A tryptophan set in a loop, among tyrosines, a methionine and a phenylalanine from nearby helices, marked this site on a sulfatase-modifying factor enzyme-like domain-containing protein from the Bacteroidota/Chlorobiota group. Every structure and binding outcome here came from computation, not experiment.

Target sequence: MRSLFALLLLGFISSPLQDHSGMIKIPAGELRPFLLLAGQNGRIKVHSFYLDIHAVTNDEFLQFVKANPRWKRSGVSRAFADSNYLKQWAGDIEIGDDRIRNSPVTNISWFAANAYCKWKGKRLPTMDEWEYAAGAPPVNAKRGRDLSRIILEWYDHPNPAVLPVVGSTYKNRFGVYDMHGLIWEWVEDFNSVMPGSENRGPGGNPFVCGAGALGTANKEDYAAYMRYAFRESLQAAYTVGGLGFRCAQDIE

Starting minibinder, 65 residues: MKWVFVLEIKEKKDNKEKPASIIAEGDDDPKDGMSKIVKELRKRDVDDEIIPKNIRLVRKPEDKI

The two are predicted to dock like this:
């Protein structure tokens, strides 16, 4: 009777109310991955999911730190974030520079990003989800704002001292902002693309690349190499001034 | 914190392939190193003459936690 009662209770207990504000539903589709893993075909099915329309801002992350004091700059364990964690803030709960309140939060670890998303009832996107969502062309791409140009122009310059506000680069056809041209973003599985050396190409080459092996003519493919290489170079506790995140959520 | 980009490539000239490396360094922001790599690839015309073979981004060991 207790087990059946518990099953019936779980069946009628609604999940905590999911807050989809600030998110958009990404339709199901297929991703053609830039880097092919051994045994992977040329297409990956991506189920529909919710994605934040912009990266998490410094002001939003400040609310998380206030609610979760273990994530204060002075209180965080070095096992969970390196010594650059929130170095741009004036103090534990003081952003200090109002110009960055609505800029992406950066200098946060994977652990901090994951904890934030879980605190919101969300998760980090997978690499496939992120790449699928980021592959959508800009709205009005025919007016000289194609995706290739955005990506390559971003790599032309170092990061500015004050990162632009979220929503400031472009909106894509899914309705998501700044998937390129603002920051690198943490994903759930950031270093799973190149498992052990024996799972790589001949001679332990870290890349098994269909496009790169064919001498690709597309310059954005090279930017994708750089993005994947950056992900593979990370450890979960690393913090980087151009590395932030956004959250994703399953469809109930 | 220091970042080193090492891009191993094959240059394709006169129907011959030969190995080459592009190395860039940056101090605090890996984007500086990546920008140098992209600039160098533009000088070399990335279309048919550059075949990426291996790419890695390395954080120097002394920058550990």
């Amino acid at each position: 009777m207790r087990s059946l009662f518990a099953l019936l209770l779980l069946g009628f207990i609604s999940s905590p109310l999911q807050d989809h504000s600030g998110m958009i539903k990404i339709p199901a589709g297929e991703l053609r991955p830039f880097l092919l893993l051994a045994g992977q075909n040329g297409r990956i099915k991506v189920h529909s999911f919710y994605l934040d329309i912009h990266a998490v801002t410094n002001d939003e992350f400040l609310q998380f730190v206030k609610a979760n004091p273990r994530w204060k700059r002075s209180g965080v364990s070095r096992a969970f974030a390196d010594s650059n964690y929130l170095k741009q803030w004036a103090g534990d709960i003081e952003i200090g520079d109002d110009r960055i309140r609505n800029s992406p939060v950066t200098n946060i670890s994977w652990f901090a990003a994951n904890a934030y998303c879980k605190w919101k009832g969300k998760r980090l996107p997978t690499m496939d989800e992120w790449e699928y969502a980021a592959g959508a062309p800009p709205v009005n791409a025919k007016r000289g704002r194609d995706l290739s140009r955005i990506i390559l122009e971003w790599y032309d310059h170092p990061n500015p001292a004050v990162l632009p506000v979220v929503g400031s680069t472009y909106k894509n056809r899914f309705g998501v902002y700044d998937m390129h041209g603002l920051i690198w973003e943490w994903v759930e599985d950031f270093n799973s693309v190149m498992p052990g050396s024996e799972n790589r190409g001949p001679g332990g080459n870290p890349f098994v690349c269909g496009a790169g092996a064919l001498g690709t003519a597309n310059k954005e493919d090279y930017a994708a190499y750089m993005r994947y290489a950056f992900r593979e170079s990370l450890q979960a506790a690393y913090t980087v001034g151009g590395l932030g995140f956004r959250c994703a959520q399953d469809i109930e | 914190m220091k970042w080193v980009f090492v891009l191993e490539i094959k240059e394709k000239k006169d129907n011959k392939e030969k190995p080459a490396s592009i190395i860039a360094e940056g101090d605090d922001d890996p984007k500086d190193g990546m920008s140098k790599i992209v600039k160098e690839l533009r000088k070399r015309d990335v279309d048919d003459e550059i075949i990426p073979k291996n790419i890695r981004l390395v954080r120097k060991p002394e920058d550990k936690i």

Residues numbered up to 65 belong to the binder, and all higher numbers to the target. Initially, the binder's helix lay against Tyr155, Trp184 and Met226, its first strand touched Met226 and Tyr238, and its third strand ran past Tyr222, Tyr225 and Phe230. Each candidate was made from, and compared with, the best design so far, called the working design.

The first candidate combined p.Pro52Leu and p.Ile55Ala in the third strand. Pro52 had rested on Tyr222 and Tyr225, and Ile55 on Phe207, Tyr225, Met226 and Ala229. Computed binding went up, and both substitutions were kept. Leu52 retained the tyrosine contacts and formed a backbone hydrogen bond with Thr216, while Ala55 touched only Tyr225. Proline lacks a backbone NH, so replacing it may have helped the strand pair with the target's loop, although neither change was tested alone.

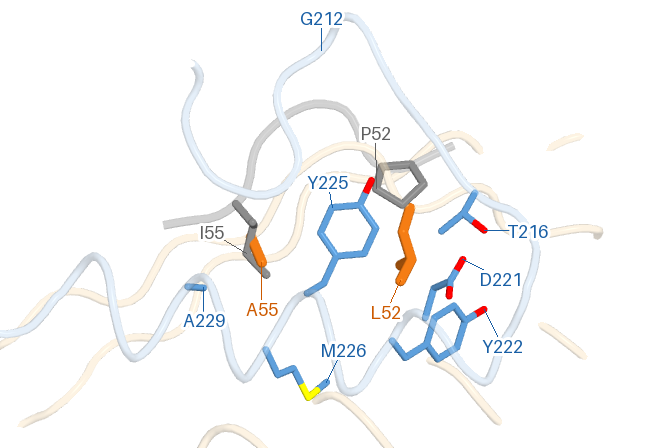
The p.Pro52Leu and p.Ile55Ala sites, with old side chains gray, new ones orange, and target residues including Thr216, Tyr222 and Tyr225 blue. Dashes in these pictures mark polar contacts in a single prediction; only those that persist from model to model count as bonds in the text.

Next came p.Met1Ile, p.Trp3Gln and p.Met34Gln. Met1 had no steady partner, Trp3 in the first strand lay on Tyr238 and Val240, and the helix's Met34 sat against Tyr155, Trp184 and Met226. The predicted loss was large. The binder could not be placed reliably, perhaps because polar glutamines suited those hydrophobic surfaces poorly.

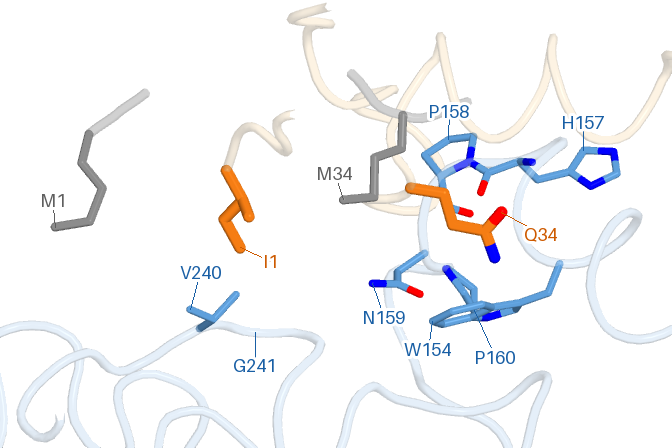
The p.Met34Gln and p.Met1Ile substitutions, overlaid on the earlier pose, with target Trp154, Asn159 and Val240.

In the third strand, p.Ile51Val, p.Leu52Gln and p.Lys53Gln changed consecutive residues. Ile51 had touched Gly215 and Thr216, Leu52 had held Thr216, Tyr222 and Tyr225, and Lys53 had only grazed the target. Computed binding went down. Gln53 reached Tyr225, but Val51 and Gln52 scarcely met the target, suggesting that this stretch had loosened from the loop.

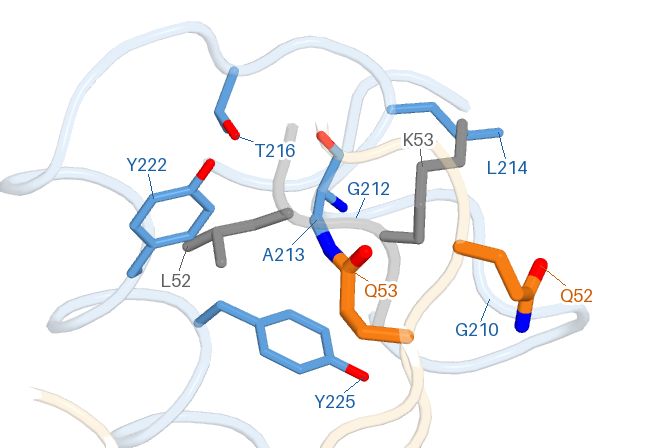
The p.Lys53Gln and p.Leu52Gln sites with target Leu214, Thr216 and Tyr225.

The helix received p.Lys31Ala and p.Ser35Arg. Lys31 had hydrogen-bonded to the backbones of Trp154 and His157 while lying against Trp184, and Ser35 had touched His157. A predicted loss followed. Ala31 made only faint contact, whereas Arg35 bonded to His157 and Asn159, apparently without making up for the lysine.

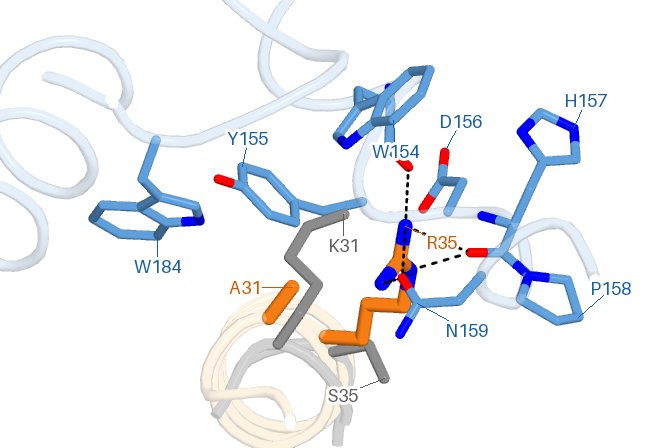
The p.Ser35Arg and p.Lys31Ala sites with target Trp154, His157, Asn159 and Trp184.

Another candidate carried p.Lys31Val, p.Val38Ile, p.Asn54Lys and p.Leu57Lys. Besides the Lys31 bonds, the old contacts included Val38 on Tyr155 and Met226, Asn54 lightly on Tyr225, and Leu57 on Phe230 and Ser233. Computed binding fell sharply, and no dependable pose emerged. Losing the Lys31 amine or bringing a charge toward Phe230 could have contributed.

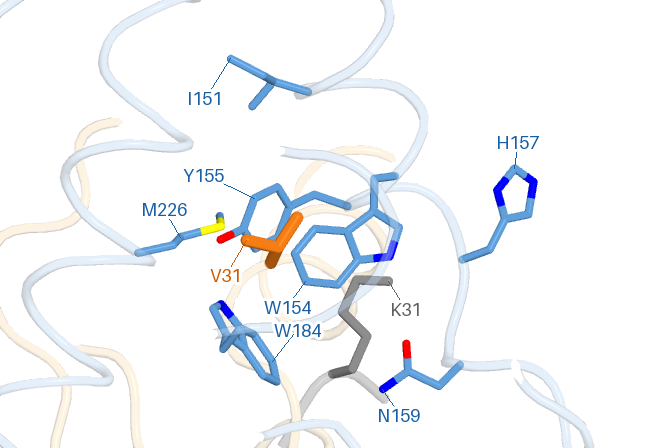
The p.Lys31Val substitution, overlaid on the earlier pose, with target Trp154, His157 and Trp184.

The substitutions p.Asp29Trp, p.Arg42Asn, p.Asp45Glu and p.Asn54Met came together. Asp29, in the loop before the helix, had bonded to Asn159, the helix's Arg42 and Asp45 had formed salt bridges with Asp156 and Lys219 respectively, and Asn54 had brushed Tyr225. The result was a predicted loss. In a shifted pose, Trp29 spread toward Pro160 and Leu163, and Met54 reached Val208 and Cys209. Both salt bridges disappeared, which may have outweighed the added packing.

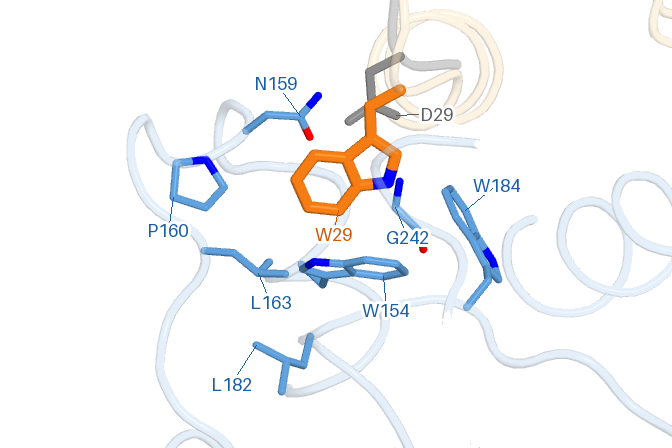
The p.Asp29Trp site with target Asn159, Pro160, Leu163 and Gly242.

Then p.Asp45Glu was joined by p.Asn54Ala and p.Arg56Lys. Asp45 had paired with Lys219, while Asn54 and Arg56 had skimmed Tyr225 and Ala229. This brought a predicted gain, and the candidate became the working design. Glu45 kept the salt bridge, Ala54, Lys56 and Glu8 gathered on Phe207, and Ala55 paired its backbone with Val208. Smaller side chains at 54 and 56 plausibly let that target loop settle against the strand.

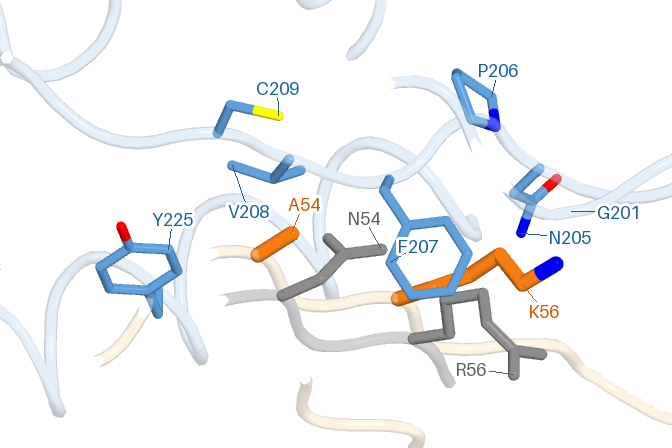
The p.Arg56Lys and p.Asn54Ala sites with target Asn205, Phe207 and Val208.

The next candidate held p.Lys39Asn, p.Leu52Met and p.Arg59Phe. Lys39 had lightly touched Asp156 from the helix, Leu52 had bonded to Thr216, and Arg59, further along the third strand, had bridged to Asp82 and rested on Tyr238. Computed binding dropped. Met52 kept Tyr222 and Tyr225 but released Thr216, and Phe59 lay on Ser233 and Tyr238 without a salt bridge. Either missing polar link might explain the drop.

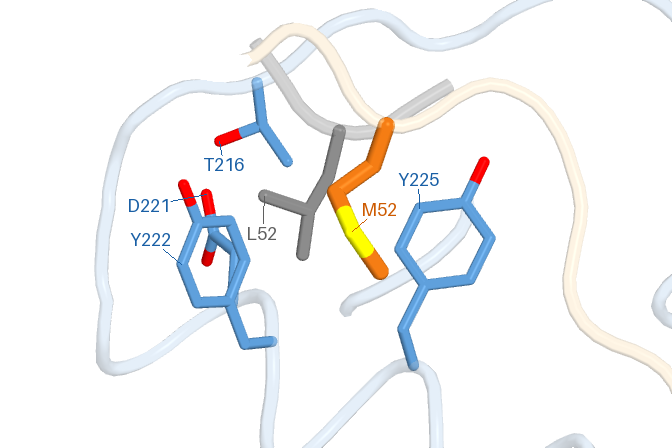
The p.Leu52Met site with target Thr216, Tyr222 and Tyr225.

With p.Leu52Pro, p.Ala55Ile and p.Lys56Arg, the third strand regained some starting residues. Leu52 and Ala55 had paired with the backbones of Thr216 and Val208, and Lys56 had touched Asn205 and Phe207. A large predicted loss resulted. Pro52 and Ile55 still found hydrophobic partners, but both backbone pairings vanished and Arg56 had no stable contact. Packing alone seemed a poor replacement for those hydrogen bonds.

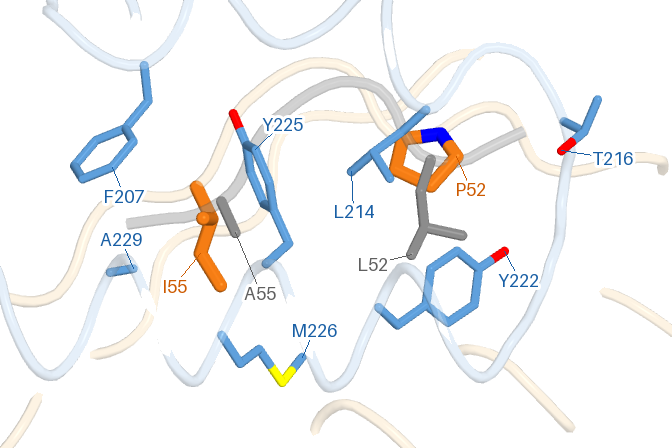
The p.Leu52Pro and p.Ala55Ile sites with target Thr216, Tyr222, Tyr225 and Met226.

The pair p.Lys31Asn and p.Leu52Asn replaced the lysine bonded to Trp154, His157 and Asn159 and the leucine held by Thr216, Tyr222 and Tyr225. Computed binding went down steeply. Asn31 bonded to Trp154 and Trp184 but no longer to His157 or Asn159, and Asn52 kept only Tyr222. Asparagine was probably too short for the former site and too polar for the latter.

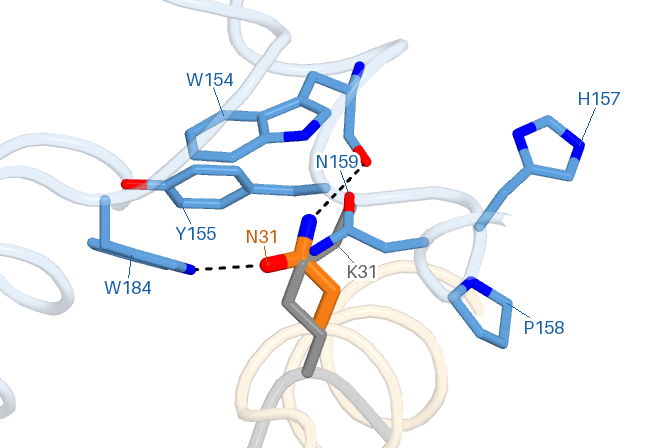
The p.Lys31Asn site with target Trp154, His157 and Trp184.

In the helix, p.Lys31Gly and p.Lys39Glu replaced that same Lys31 and a lysine that just reached Asp156. The predicted loss was again large, with no trustworthy pose. Glycine offers no side chain and tends to destabilize helices, and Glu39 may also have repelled Asp156.

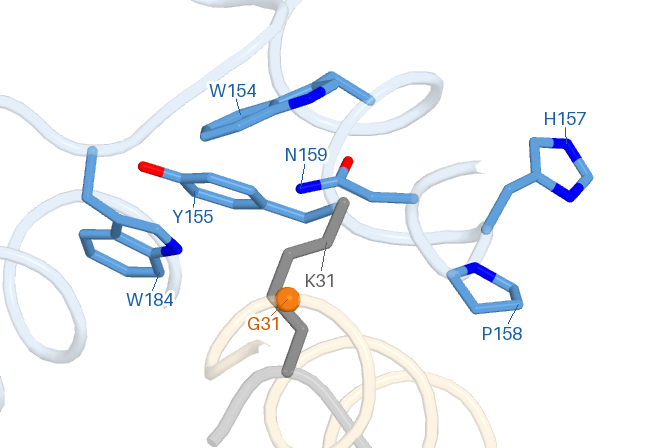
The p.Lys31Gly site with target Trp154, Asn159 and Trp184.

A further candidate combined p.Ile37Met, p.Glu45Asp and p.Leu52Ile. The helix's Ile37 had touched Met226, Glu45 had paired with Lys219, and Leu52 had both bonded to and leaned on Thr216. Computed binding declined. The new residues kept their main partners, but Ile52 stopped packing against Thr216 and the bond from Ala55 to Val208 was lost. Small changes of shape may have disturbed the strand's fit.

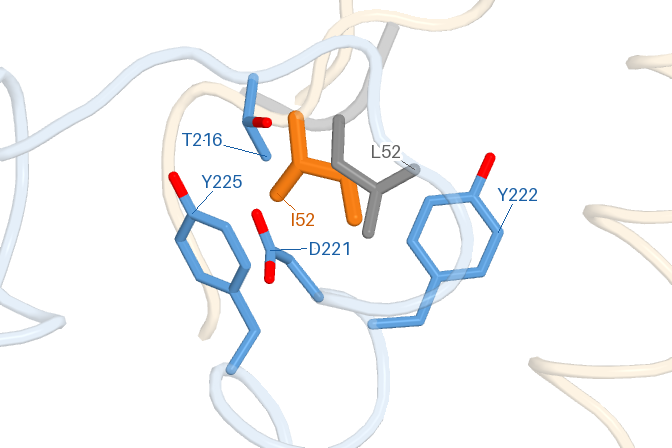
The p.Leu52Ile site with target Thr216, Tyr222 and Tyr225.

Next were p.Leu52Phe and p.Lys53Met. Leu52 had sat among Thr216, Tyr222 and Tyr225, and Lys53 had bonded to the backbones of Ala213 and Leu214. They produced a large predicted loss. Phe52 touched only Gly212, while Met53 took over the tyrosines, suggesting that the ring did not fit where leucine had.

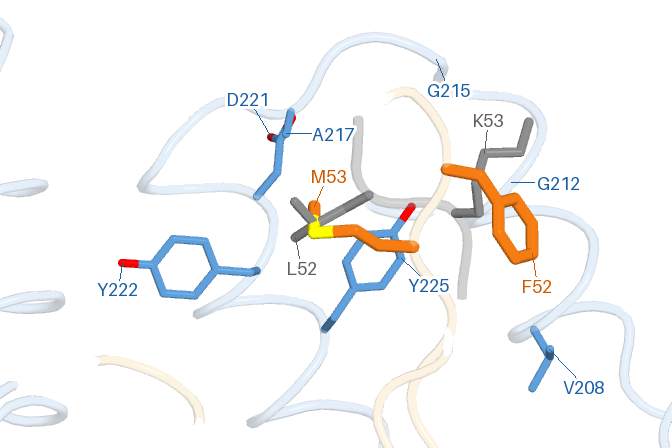
The p.Lys53Met and p.Leu52Phe sites with target Gly212, Tyr222 and Tyr225.

The first and third strands changed together in p.Phe5Trp, p.Ile50Val, p.Leu57Ala and p.Val58Glu. Phe5 had touched Met226, and Leu57 had covered Ala229, Phe230 and Ser233, whereas Ile50 and Val58 made only glancing contact. Computed binding rose, and all four were carried forward. Trp5 spanned Met226 and Phe230, Trp3 also reached Phe230, and the Val50 backbone bonded to Tyr222. Ala57 and Glu58 hardly met the target. The larger ring may have filled space vacated by Leu57, though the individual effects were not separated.

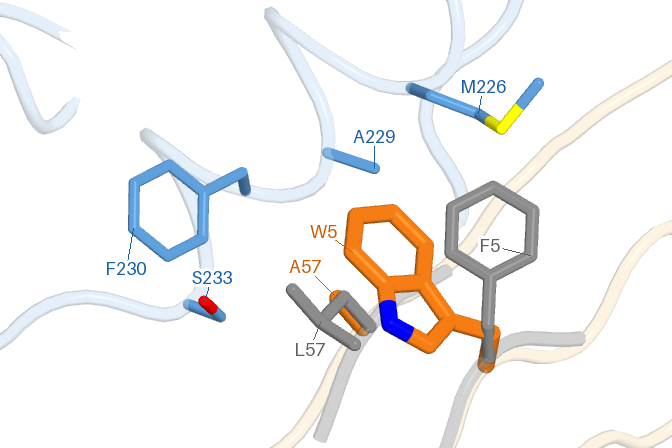
The p.Leu57Ala and p.Phe5Trp sites with target Met226, Ala229, Phe230 and Ser233.

The third strand then took p.Glu49Asn and p.Ala55Ile. Glu49 had rested on Ala217, and Ala55 had touched Tyr225 while pairing with Val208. Computed binding went down. Asn49 had no lasting contact, and Ile55 added Met226 and Ala229 but gave up the Val208 bond. Bulk at 55 probably kept the two backbones apart.

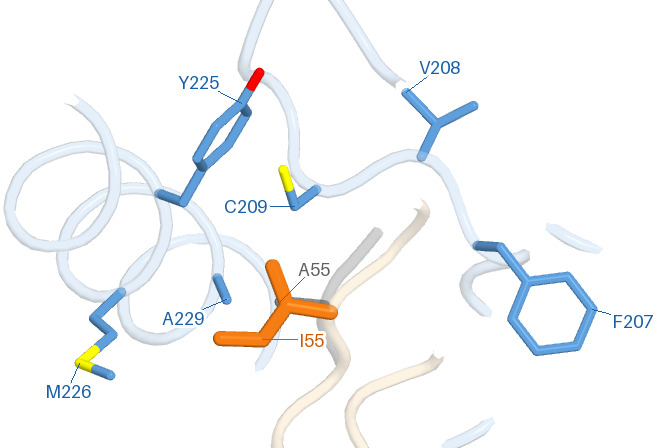
The p.Ala55Ile site with target Val208, Tyr225, Met226 and Ala229.

Another candidate brought p.Ser21Thr, p.Met34Leu and p.Arg42Lys. Ser21, in the second strand, had no regular target partner, Met34 lay against Tyr155, Trp184 and Met226, and Arg42 bridged to Asp156. A predicted gain made this the working design. Leu34 and Lys42 kept the same partners and Thr21 still had none, while Ser35 and Val38 came onto Asp156. These small differences did not clearly explain the gain.

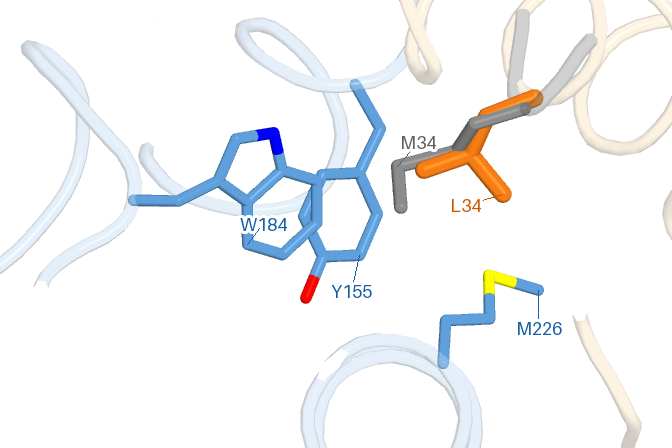
The p.Met34Leu site with target Tyr155, Trp184 and Met226.

Along the helix, p.Pro30Val, p.Lys31Arg and p.Leu41Val were combined. Pro30 had touched Phe230 and Val240, Lys31 had bonded to Trp154, His157 and Asn159, and Leu41 had met Tyr222. Computed binding fell a long way. Arg31 preserved those bonds and added one to Pro158, Val30 lay on Trp184 and Phe230, and Val41 lost contact. Poorer packing at Tyr222 may have mattered, but the arginine's own effect remained unknown.

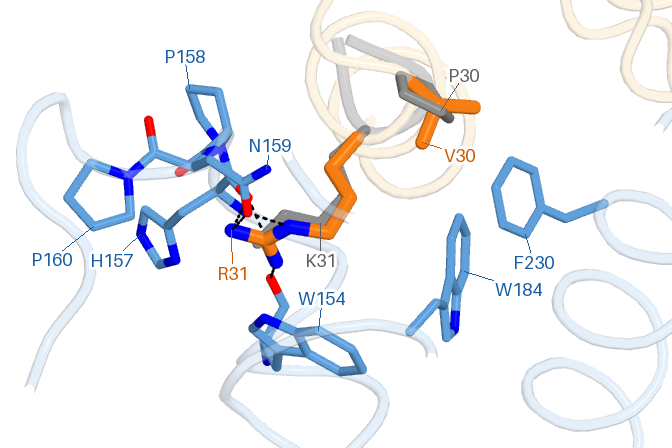
The p.Lys31Arg and p.Pro30Val sites with target Trp154, Pro158, Trp184 and Phe230.

The substitutions p.Val6Leu, p.Asp28Ser, p.Leu34Tyr and p.Lys56Arg were spread across the binder. Val6 and Lys56 had touched Phe207, Asp28 had grazed Asn84 and Val240, and Leu34 had sat among Tyr155, Trp184 and Met226. The predicted loss was large. Leu6 kept Phe207, and Tyr34 and Arg56 added bonds to the backbones of Met226 and Gly203, but Ser35 and Val38 left Asp156. Tyrosine may have crowded the helix, though the contacts did not account for so large a loss.

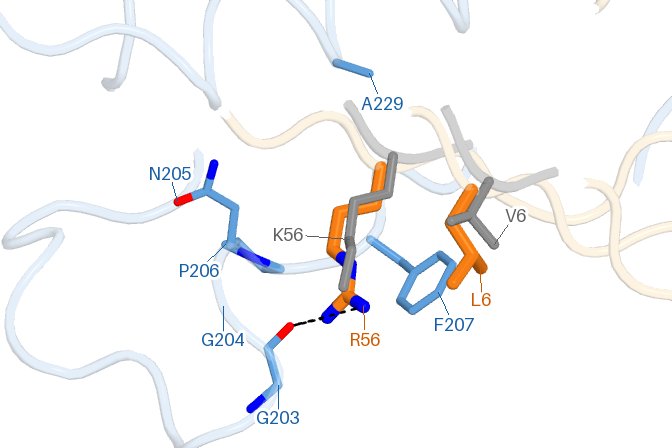
The p.Lys56Arg and p.Val6Leu sites with target Gly203, Pro206 and Phe207.

The best design overall was the candidate that added p.Ser21Thr, p.Met34Leu and p.Arg42Lys. It inherited p.Phe5Trp, p.Asp45Glu, p.Ile50Val, p.Pro52Leu, p.Asn54Ala, p.Ile55Ala, p.Arg56Lys, p.Leu57Ala and p.Val58Glu. Its modelled interface was confident, and its computed binding was far above that of the start.

Final sequence: MKWVWVLEIKEKKDNKEKPATIIAEGDDDPKDGLSKIVKELKKREVDDEVILKAAKAERKPEDKI

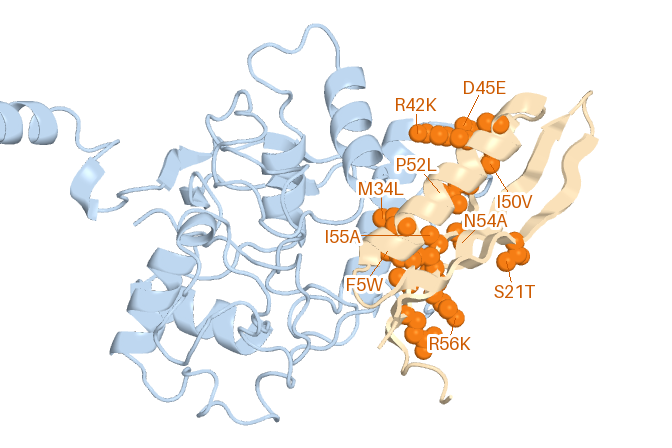
The whole final complex, with the target pale blue, the binder pale orange, and side chains that differ from the start as orange spheres.

Since substitutions always came in groups, the preferences at single positions were inferences. On the helix, the predictions favored lysine at 31, reaching past Trp184 to the backbones of Trp154 and His157, and a medium-sized hydrophobic residue at 34 against Tyr155, Trp184 and Met226. They also favored keeping Pro30 on Phe230 and Leu41 on Tyr222, with tryptophans at 3 and 5 covering the surface from Met226 to Tyr238. Complementary charges completed the site: positive at 42 for Asp156, negative at 45 for Lys219, and positive at 59 for Asp82.

In the third strand, the predictions favored backbone pairing with Thr216 and Val208, supported by leucine at 52 against Tyr222 and Tyr225, alanines at 54 and 55, and lysine at 56 on Phe207. They argued against replacing Lys31 or Leu52, even with similar residues, and against isoleucine at 55, arginine at 56, and glutamine or tyrosine at 34. Extra side-chain contacts brought no predicted gain when that backbone pairing was lost.